Student: The target is a Pseudomonas ThiS family protein: MPQIIIASQFADLTNGRKTWALPCANALQLMEGLRVDEPLLYSAIVEGDYRLKPFISLVIDDIPYADEEQWSEIPLNAHSTALIISAVAGG

The starting antibody Fv is: VH: EVQLVQSGAEVKKPGESLKISCKGSGYTSDRDYIAWVRQMPGKGLEWMGMIYLFFGVSRYSPSFQGQVTISADKSITTAYLQWSSLKASDTAMYYCARGDFDKEKRHLYWGQGTLVTVSS VL: DIVMTQTPLSSPVTLGQPASISCRSSQSLRRAKKNNLLSWLQQRPGQPPRLLIYKASNRASGVPDRFSGSGAGTDFTLKISRVEAEDVGVYYCMQTKQSPKTFGGGTKVEIK

In silico complex, binder last:
């Protein structure tokens, strides 16, 4: 199963969990799984129509996504990671 | 500036364990990863796996899953590649490469390589 | 896994003449709106690999402008407009679309 990793600033929204596995085949299913399983996290990072809030980055297999409309076209497999972190301007 | 310095060449016998290192400069960022790449003598490059340094989460190519362990010590910005029992077929040059997933541009840096020779 | 196929395996080139290296992927290297997730690496004899091109066409810092990348989808090309002695080595394409990352088999560029 894909592994979810969140920055520590979000951990109080998931009862202290920073990493866990979530069954999903694409980023849309990932978003839907978060909405069901971690609704506080979901509402902190997503605004309507599955859009990430400003300053949130979803990083899937080391590729960052910050404003994406086609989540179902971003696959995840058993070896995938999904990081949920602040969108930080790196140099 | 990102520089990667790998541990020195190793000459080992089959069945021995080995842990080699890749030390990066600067602070460990939560954007950083280190990948390990194998190059067998006279052959091309093979991606073995990677680790997110800050989170300590590693992922492996299916071909290397269960064959090696990738780990990190983020306090010293160092990744490790480890075998519990070396085989002669593990004889190769091993490179580490550091990437920053926010800076998809020009921040992929490579270590100098660690030659591992496994022979009786 | 995405299979990366490079041609030719060897490219002997007269000094000052162009060289062209082809890379083909078994799947499109698009991932949603992220396009052309392909890198080119150079490995000079006895040296580690070095990033030349990322996202198919962007030169990494310090890479001379005689190197250019092009292509999209499944077909990509690295061109060296005028080959110099220092360009001898093996060139690899690498897909960065998905795990596991995979390399082409390499193309050896040499002066004839």
């Amino acid at each position: 199963m894909p592994q979810i990793i969140i920055a520590s600033q979000f951990a109080d929204l998931t009862n202290g969990r920073k990493t866990w596995a979530l069954p999903c085949a694409n980023a849309l299913q990932l978003m839907e799984g978060l909405r069901v399983d971690e609704p506080l996290l979901y509402s902190a990072i997503v605004e309507g129509d599955y859009r990430l809030k400003p300053f949130i980055s979803l990083v899937i297999d080391d590729i960052p996504y910050a404003d994406e409309e086609q989540w179902s076209e971003i696959p995840l497999n058993a070896h995938s990671t999904a990081l949920i972190i602040s969108a930080v301007a790196g140099g | 500036e990102v520089q990667l310095v790998q541990s020195g060449a190793e000459v080992k016998k089959p069945g021995e364990s080995l842990k080699i290192s890749c030390k990066g400069s600067g602070y460990t960022s939560d954007r950083d990863y280190i990948a390990w790449v194998r190059q067998m003598p006279g052959k091309g490059l093979e991606w073995m796996g990677m680790i997110y340094l800050f989170f300590g989460v590693s992922r492996y190519s299916p071909s290397f899953q269960g064959q090696v362990t990738i780990s990190a010590d983020k306090s010293i910005t160092t990744a490790y590649l480890q075998w519990s029992s070396l085989k002669a077929s593990d004889t190769a040059m091993y490179y580490c490469a550091r990437g920053d997933f926010d800076k998809e541009k020009r921040h992929l840096y490579w270590g100098q390589g660690t030659l591992v020779t496994v022979s009786s | 896994d995405i299979v990366m196929t490079q041609t030719p395996l060897s490219s002997p080139v007269t000094l000052g003449q162009p060289a062209s290296i082809s890379c083909r992927s078994s799947q499109s290297l698009r991932r949603a709106k992220k396009n052309n997730l392909l890198s080119w690496l150079q490995q000079r004899p006895g040296q580690p690999p070095r990033l030349l091109i990322y996202k198919a066409s962007n030169r990494a810092s310090g890479v001379p402008d005689r190197f250019s990348g092009s292509g999209a989808g499944t077909d990509f090309t690295l061109k060296i407009s005028r080959v110099e002695a220092e360009d001898v080595g093996v060139y690899y394409c690498m897909q960065t679309k998905q795990s596991p990352k995979t390399f082409g088999g390499g193309t050896k560029v040499e002066i004839k």

Where do they meet?

Tutor: Heavy-chain loops cover the target's hydrophobic strand residues I5, V59, L83 and I85, while light-chain loops reach I63 and Y65. Between them lie the target's acidic D61 and D62. All structures and binding outcomes here are computed, not measured. Numbering is sequential along each chain, and residues given without a chain belong to the target.

Student: The first round combines heavy-chain Y52->T and F101->V with light-chain R31->S and K34->W. What does that do to affinity?

Tutor: Both original aromatics touch D62 and L83, and both light-chain residues touch Y65. The replacements reduce predicted affinity. The Y65 contacts survive, but the smaller heavy-chain residues lose L83, suggesting poorer hydrophobic coverage.

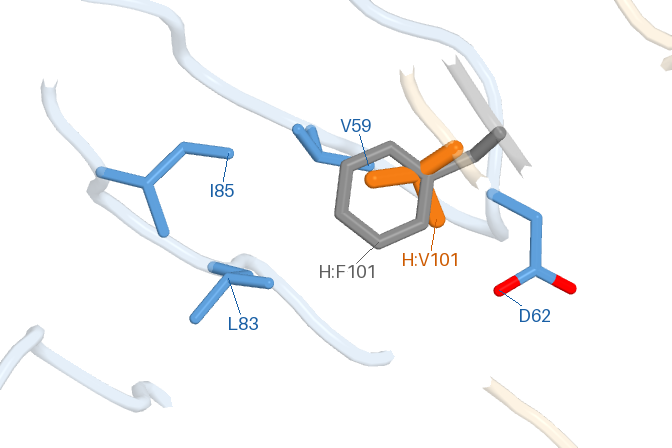
Heavy-chain F101->V beside V59, D62, L83 and I85, with the old side chain gray, the new orange and target residues blue. These views use one predicted model apiece and draw its polar contacts as dashes; the text counts only contacts that most of the models share.

Student: Up, down or flat: binding after light-chain S99->N, where serine only grazes D61 and N77?

Tutor: Sharply up, in the prediction, making this the baseline. Asparagine hydrogen-bonds to D61 and the H79 backbone, while its own backbone bonds to D61 and N77. Its longer amide probably bridges loops that serine barely reaches.

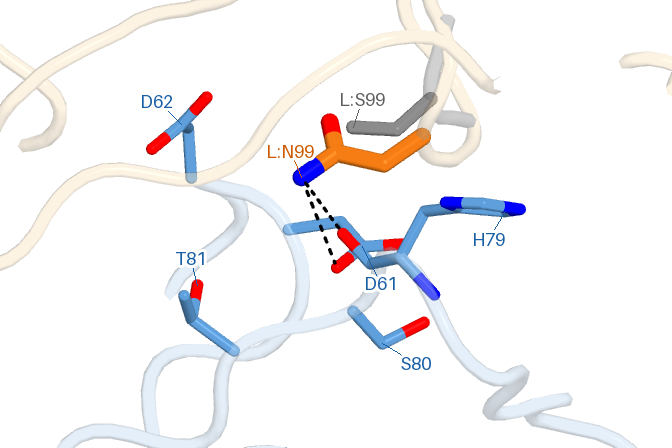
Light-chain S99->N beside D61, D62 and H79.

Student: Suppose heavy-chain K105->G is introduced, at a position with no steady contact. What happens?

Tutor: Little change is predicted, so the baseline stays. Glycine makes no lasting contact either, and the lysine seems dispensable.

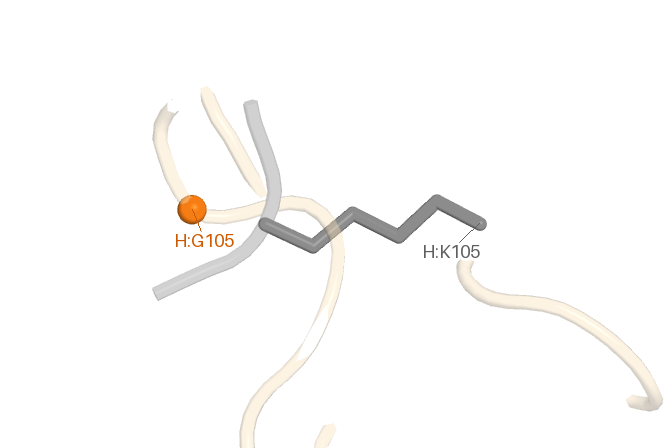
Heavy-chain K105->G, with no target residue close enough to draw.

Student: What does heavy-chain K105->G do alongside heavy-chain R106->A and light-chain N35->G?

Tutor: Of these, only the arginine holds the target, at I63 and the D62 backbone. The set raises predicted affinity and becomes the baseline. None of the new residues makes steady contact, but heavy-chain E104 now meets P64. Smaller side chains may let the loops settle, though no single replacement can be credited.

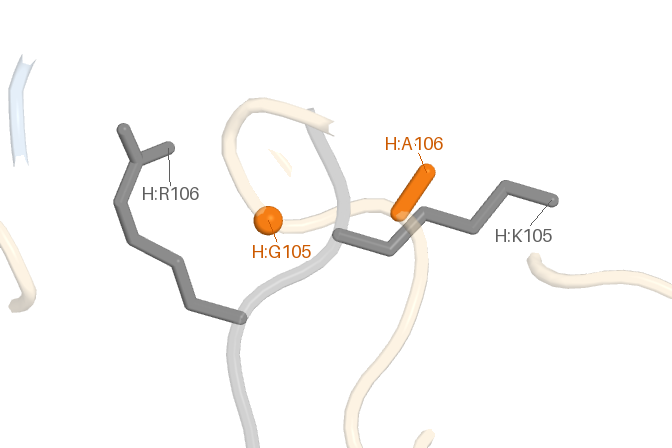
Heavy-chain R106->A and K105->G, with the old binder laid onto the new pose.

Student: Up, down or flat after heavy-chain Y52->S, F101->P and E104->D with light-chain P100->I?

Tutor: In that order, the originals touch T81, L83, P64 and H79, among others. Predicted binding is far down, with no reliable pose to inspect. Removing two central aromatics is a plausible cause.

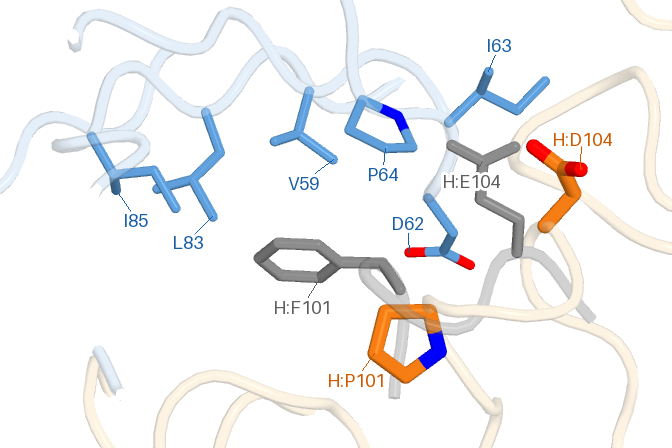
Heavy-chain F101->P and E104->D laid onto the earlier pose, near V59, P64 and L83.

Student: Suppose the round brings heavy-chain R31->M and F101->N with light-chain K101->Y?

Tutor: The arginine bonds to the S86 and V88 backbones, the phenylalanine covers V59 and L83, and the lysine pairs with D62. Binding is expected to weaken greatly. No dependable pose emerges, but losing both hydrophobic cover and a charge pair could explain it.

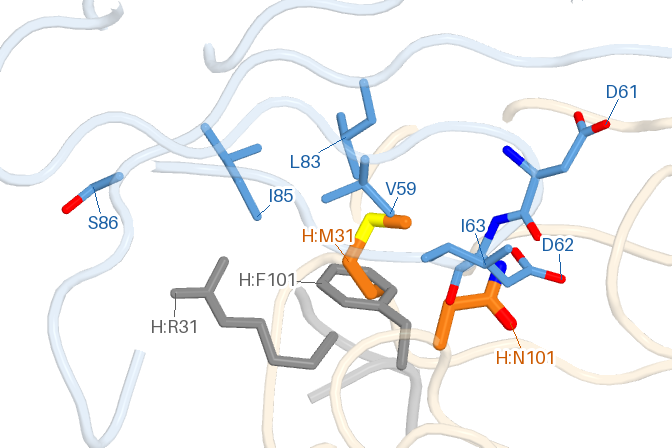
Heavy-chain R31->M and F101->N laid onto the earlier pose, near V59, L83 and S86.

Student: What do light-chain R31->V, K33->Y and K34->F do to affinity?

Tutor: Light-chain R31 bonds to Y65, light-chain K33 brushes D67 and E68, and light-chain K34 bonds to the P64 backbone. Predicted affinity falls steeply, and the binder's placement is uncertain. This acidic neighborhood may prefer positive hydrogen-bond donors.

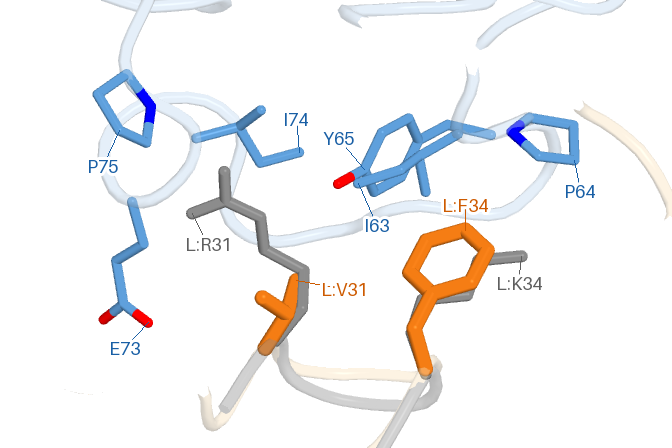
Light-chain K34->F and R31->V laid onto the earlier pose, near P64, Y65 and P75.

Student: Up, down or flat after heavy-chain R31->F and R59->Y with light-chain K34->I and N99->H?

Tutor: All four originals bond to target backbone, including S86, S80, P64 and H79 respectively. The prediction is down. Histidine keeps much of asparagine's network, but the other three retain only packing, so lost backbone bonds may be responsible.

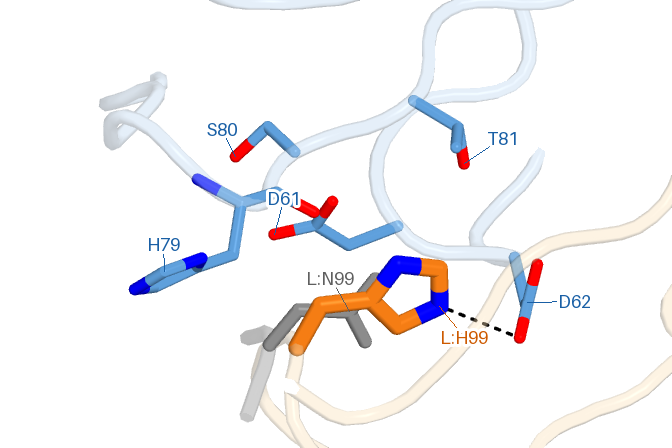
Light-chain N99->H beside D61, D62, H79 and T81.

Student: Suppose heavy-chain Y52->Q comes alone. What happens?

Tutor: Tyrosine lies against I5 and T81 and hydrogen-bonds to D62 and T81. Modelled binding weakens greatly, without a trustworthy pose. Glutamine can hydrogen-bond, but presumably cannot replace the ring's broad packing surface.

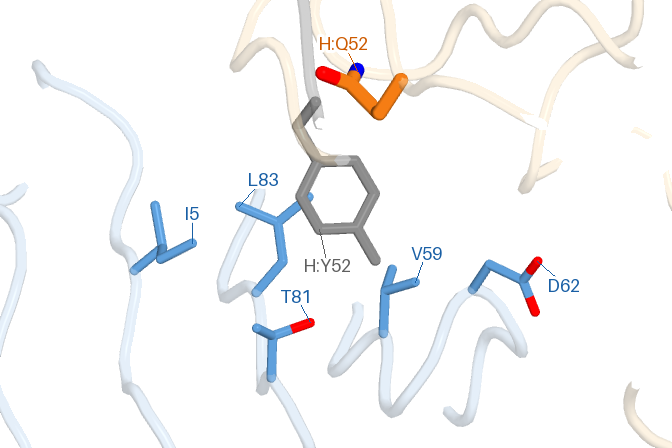
Heavy-chain Y52->Q beside I5, D62 and T81.

Student: What does heavy-chain Y33->D do, given that this tyrosine rests on D62?

Tutor: It greatly reduces predicted affinity. The new contacts are uncertain, but aspartate would remove the ring and probably repel D62.

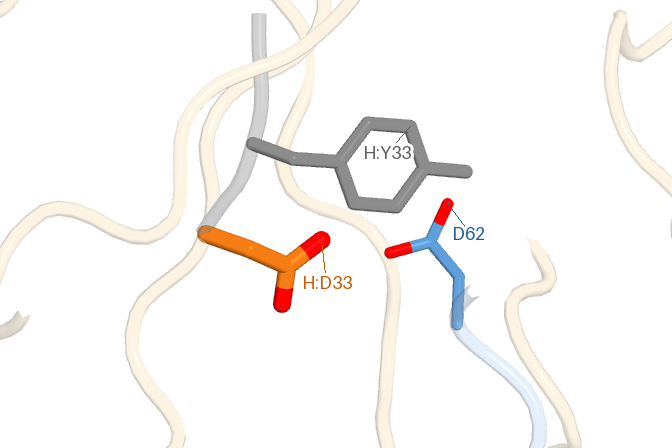
Heavy-chain Y33->D beside D62.

Student: Up, down or flat after heavy-chain Y52->T alone, replacing the ring that meets I5, D62 and T81?

Tutor: Far down, by prediction, with no settled pose. Threonine keeps a hydroxyl but is probably too short to span those residues. The first round includes it with a milder loss, though on another baseline and with other replacements.

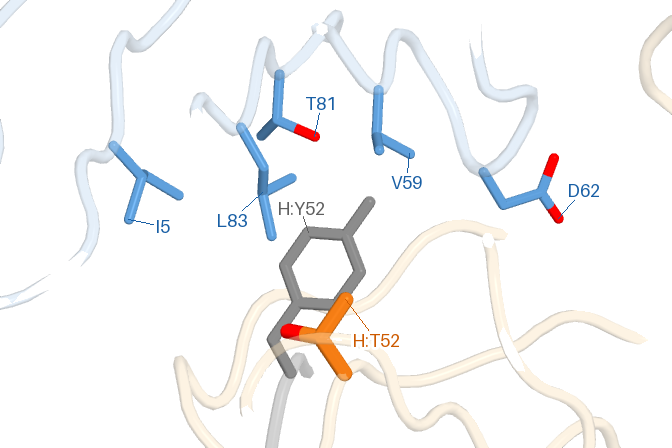
Heavy-chain Y52->T beside I5, D62 and T81.

Student: Suppose heavy-chain Y33->P and R59->Y join light-chain L37->I and N99->S?

Tutor: The originals' partners include D62, S80, I63 and D61, respectively. Binding is predicted to weaken greatly, and the pose shifts. Proline and isoleucine lack steady contacts, while the new tyrosine and serine both bond to D62. Several anchors seem to give way together.

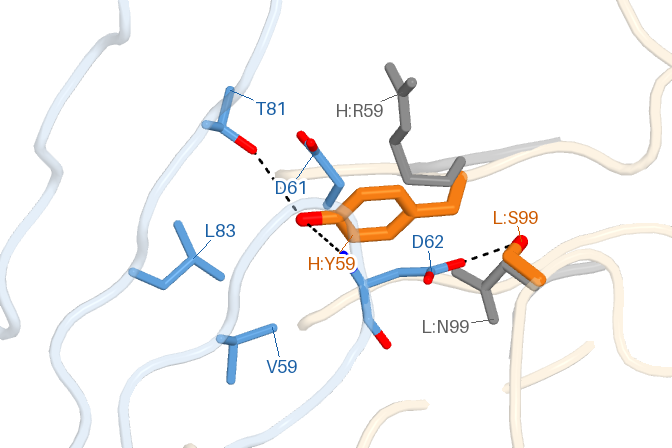
Heavy-chain R59->Y and light-chain N99->S near D61, D62 and T81, with the old binder laid onto the new pose.

Student: What does heavy-chain Y52->V do to affinity?

Tutor: Again the tyrosine spans I5, D62 and T81, and replacing it sharply reduces predicted affinity, leaving no credible pose. Valine is hydrophobic but short. With glutamine and threonine, it suggests that this position needs reach, packing and hydrogen bonding together.

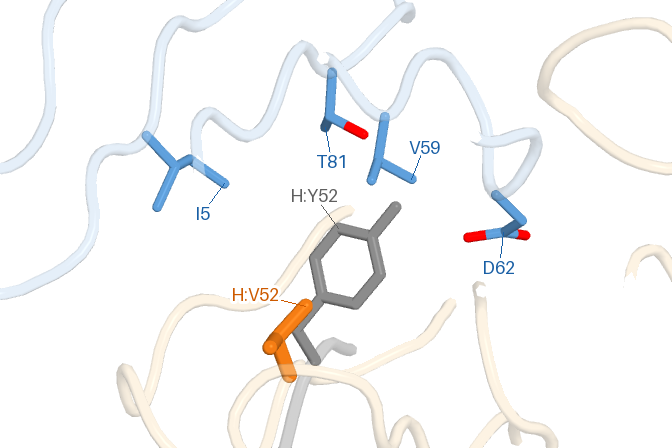
Heavy-chain Y52->V beside I5, V59, D62 and T81.

Student: Up, down or flat after heavy-chain K103->Y, E104->M and H107->Y with light-chain K97->Y?

Tutor: The glutamate touches P64, the light-chain lysine skims D61 and I63, and the others have no stable contact. Predicted binding is up, and this becomes the baseline. Methionine covers I63 and P64, and light-chain Y97 meets P75, while both new heavy-chain tyrosines lack steady partners. Added nonpolar packing probably helps, though the individual effects are not separated.

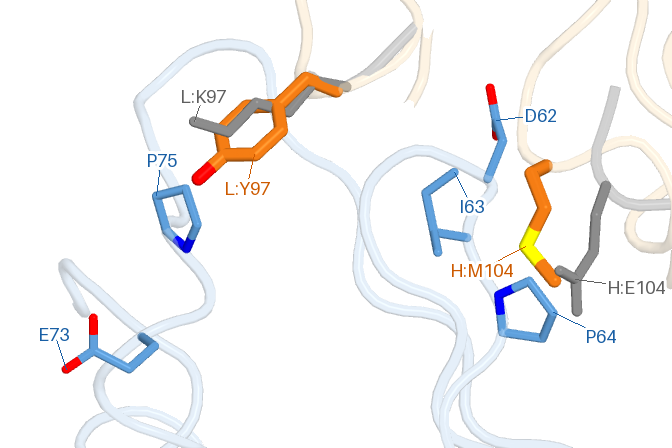
Heavy-chain E104->M and light-chain K97->Y beside I63, P64 and P75.

Student: Suppose heavy-chain V57->L and F101->Y come with light-chain A32->R?

Tutor: Valine touches Q3, I5 and T19, phenylalanine covers V59, D62, P64 and L83, and alanine grazes E68 and Q70. Binding is expected to weaken. Arginine gains a salt bridge to E68, but leucine loses T19 and tyrosine loses P64 and L83. The lost packing may outweigh the charge pair.

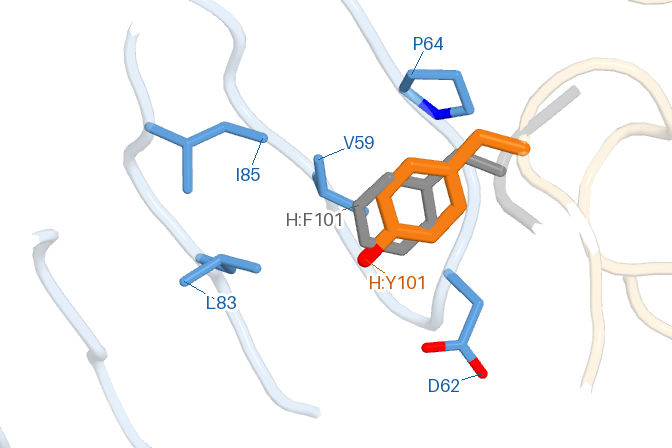
Heavy-chain F101->Y beside V59, D62, P64 and L83.

Student: What does heavy-chain V57->K do with light-chain Y97->L and K101->R?

Tutor: Beforehand, valine meets Q3, I5 and T19, tyrosine meets P75, and lysine bonds to the D61 backbone. The set reduces predicted affinity. The new lysine bonds to Q3 and arginine pairs with D62, while leucine loses P75. These mixed changes do not clearly explain the decline.

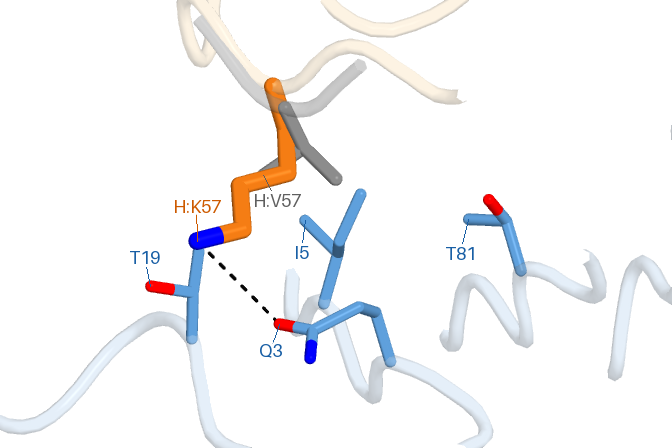
Heavy-chain V57->K beside Q3, I5 and T19.

Student: Which design comes out best overall?

Tutor: The one carrying heavy-chain K103->Y, E104->M, K105->G, R106->A and H107->Y, plus light-chain N35->G, K97->Y and S99->N. It is predicted to bind far better than the start, with a confidently modelled interface: VH: EVQLVQSGAEVKKPGESLKISCKGSGYTSDRDYIAWVRQMPGKGLEWMGMIYLFFGVSRYSPSFQGQVTISADKSITTAYLQWSSLKASDTAMYYCARGDFDYMGAYLYWGQGTLVTVSS VL: DIVMTQTPLSSPVTLGQPASISCRSSQSLRRAKKGNLLSWLQQRPGQPPRLLIYKASNRASGVPDRFSGSGAGTDFTLKISRVEAEDVGVYYCMQTYQNPKTFGGGTKVEIK

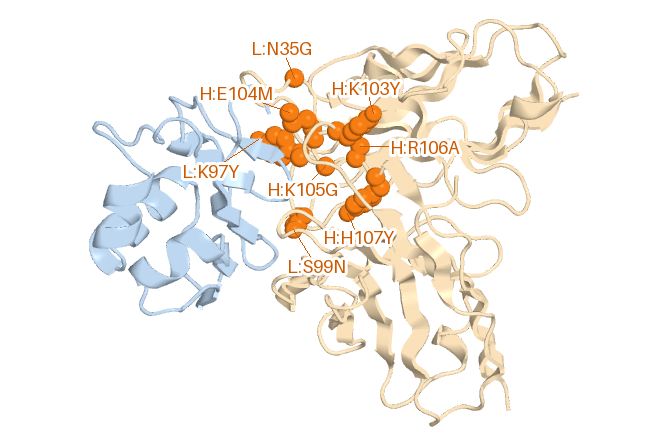
The final complex, with the target pale blue, the binder pale orange and changed side chains as orange spheres.

Student: So what does this target want from a binder?

Tutor: The predictions most clearly favor asparagine at light-chain 99, bridging D61 and H79, and tyrosines at heavy-chain 33 and 52 around D62. With less certainty, since the replacements come in groups, they favor hydrophobic packing from heavy-chain F101 and M104 and light-chain Y97, and small residues at heavy-chain 106 and light-chain 35. They also lean toward long, positive donors to target backbone: heavy-chain R31 and R59, and light-chain R31 and K34. They argue against placing an acid beside D62, shrinking the central aromatics, or trading backbone hydrogen bonds for hydrophobic bulk.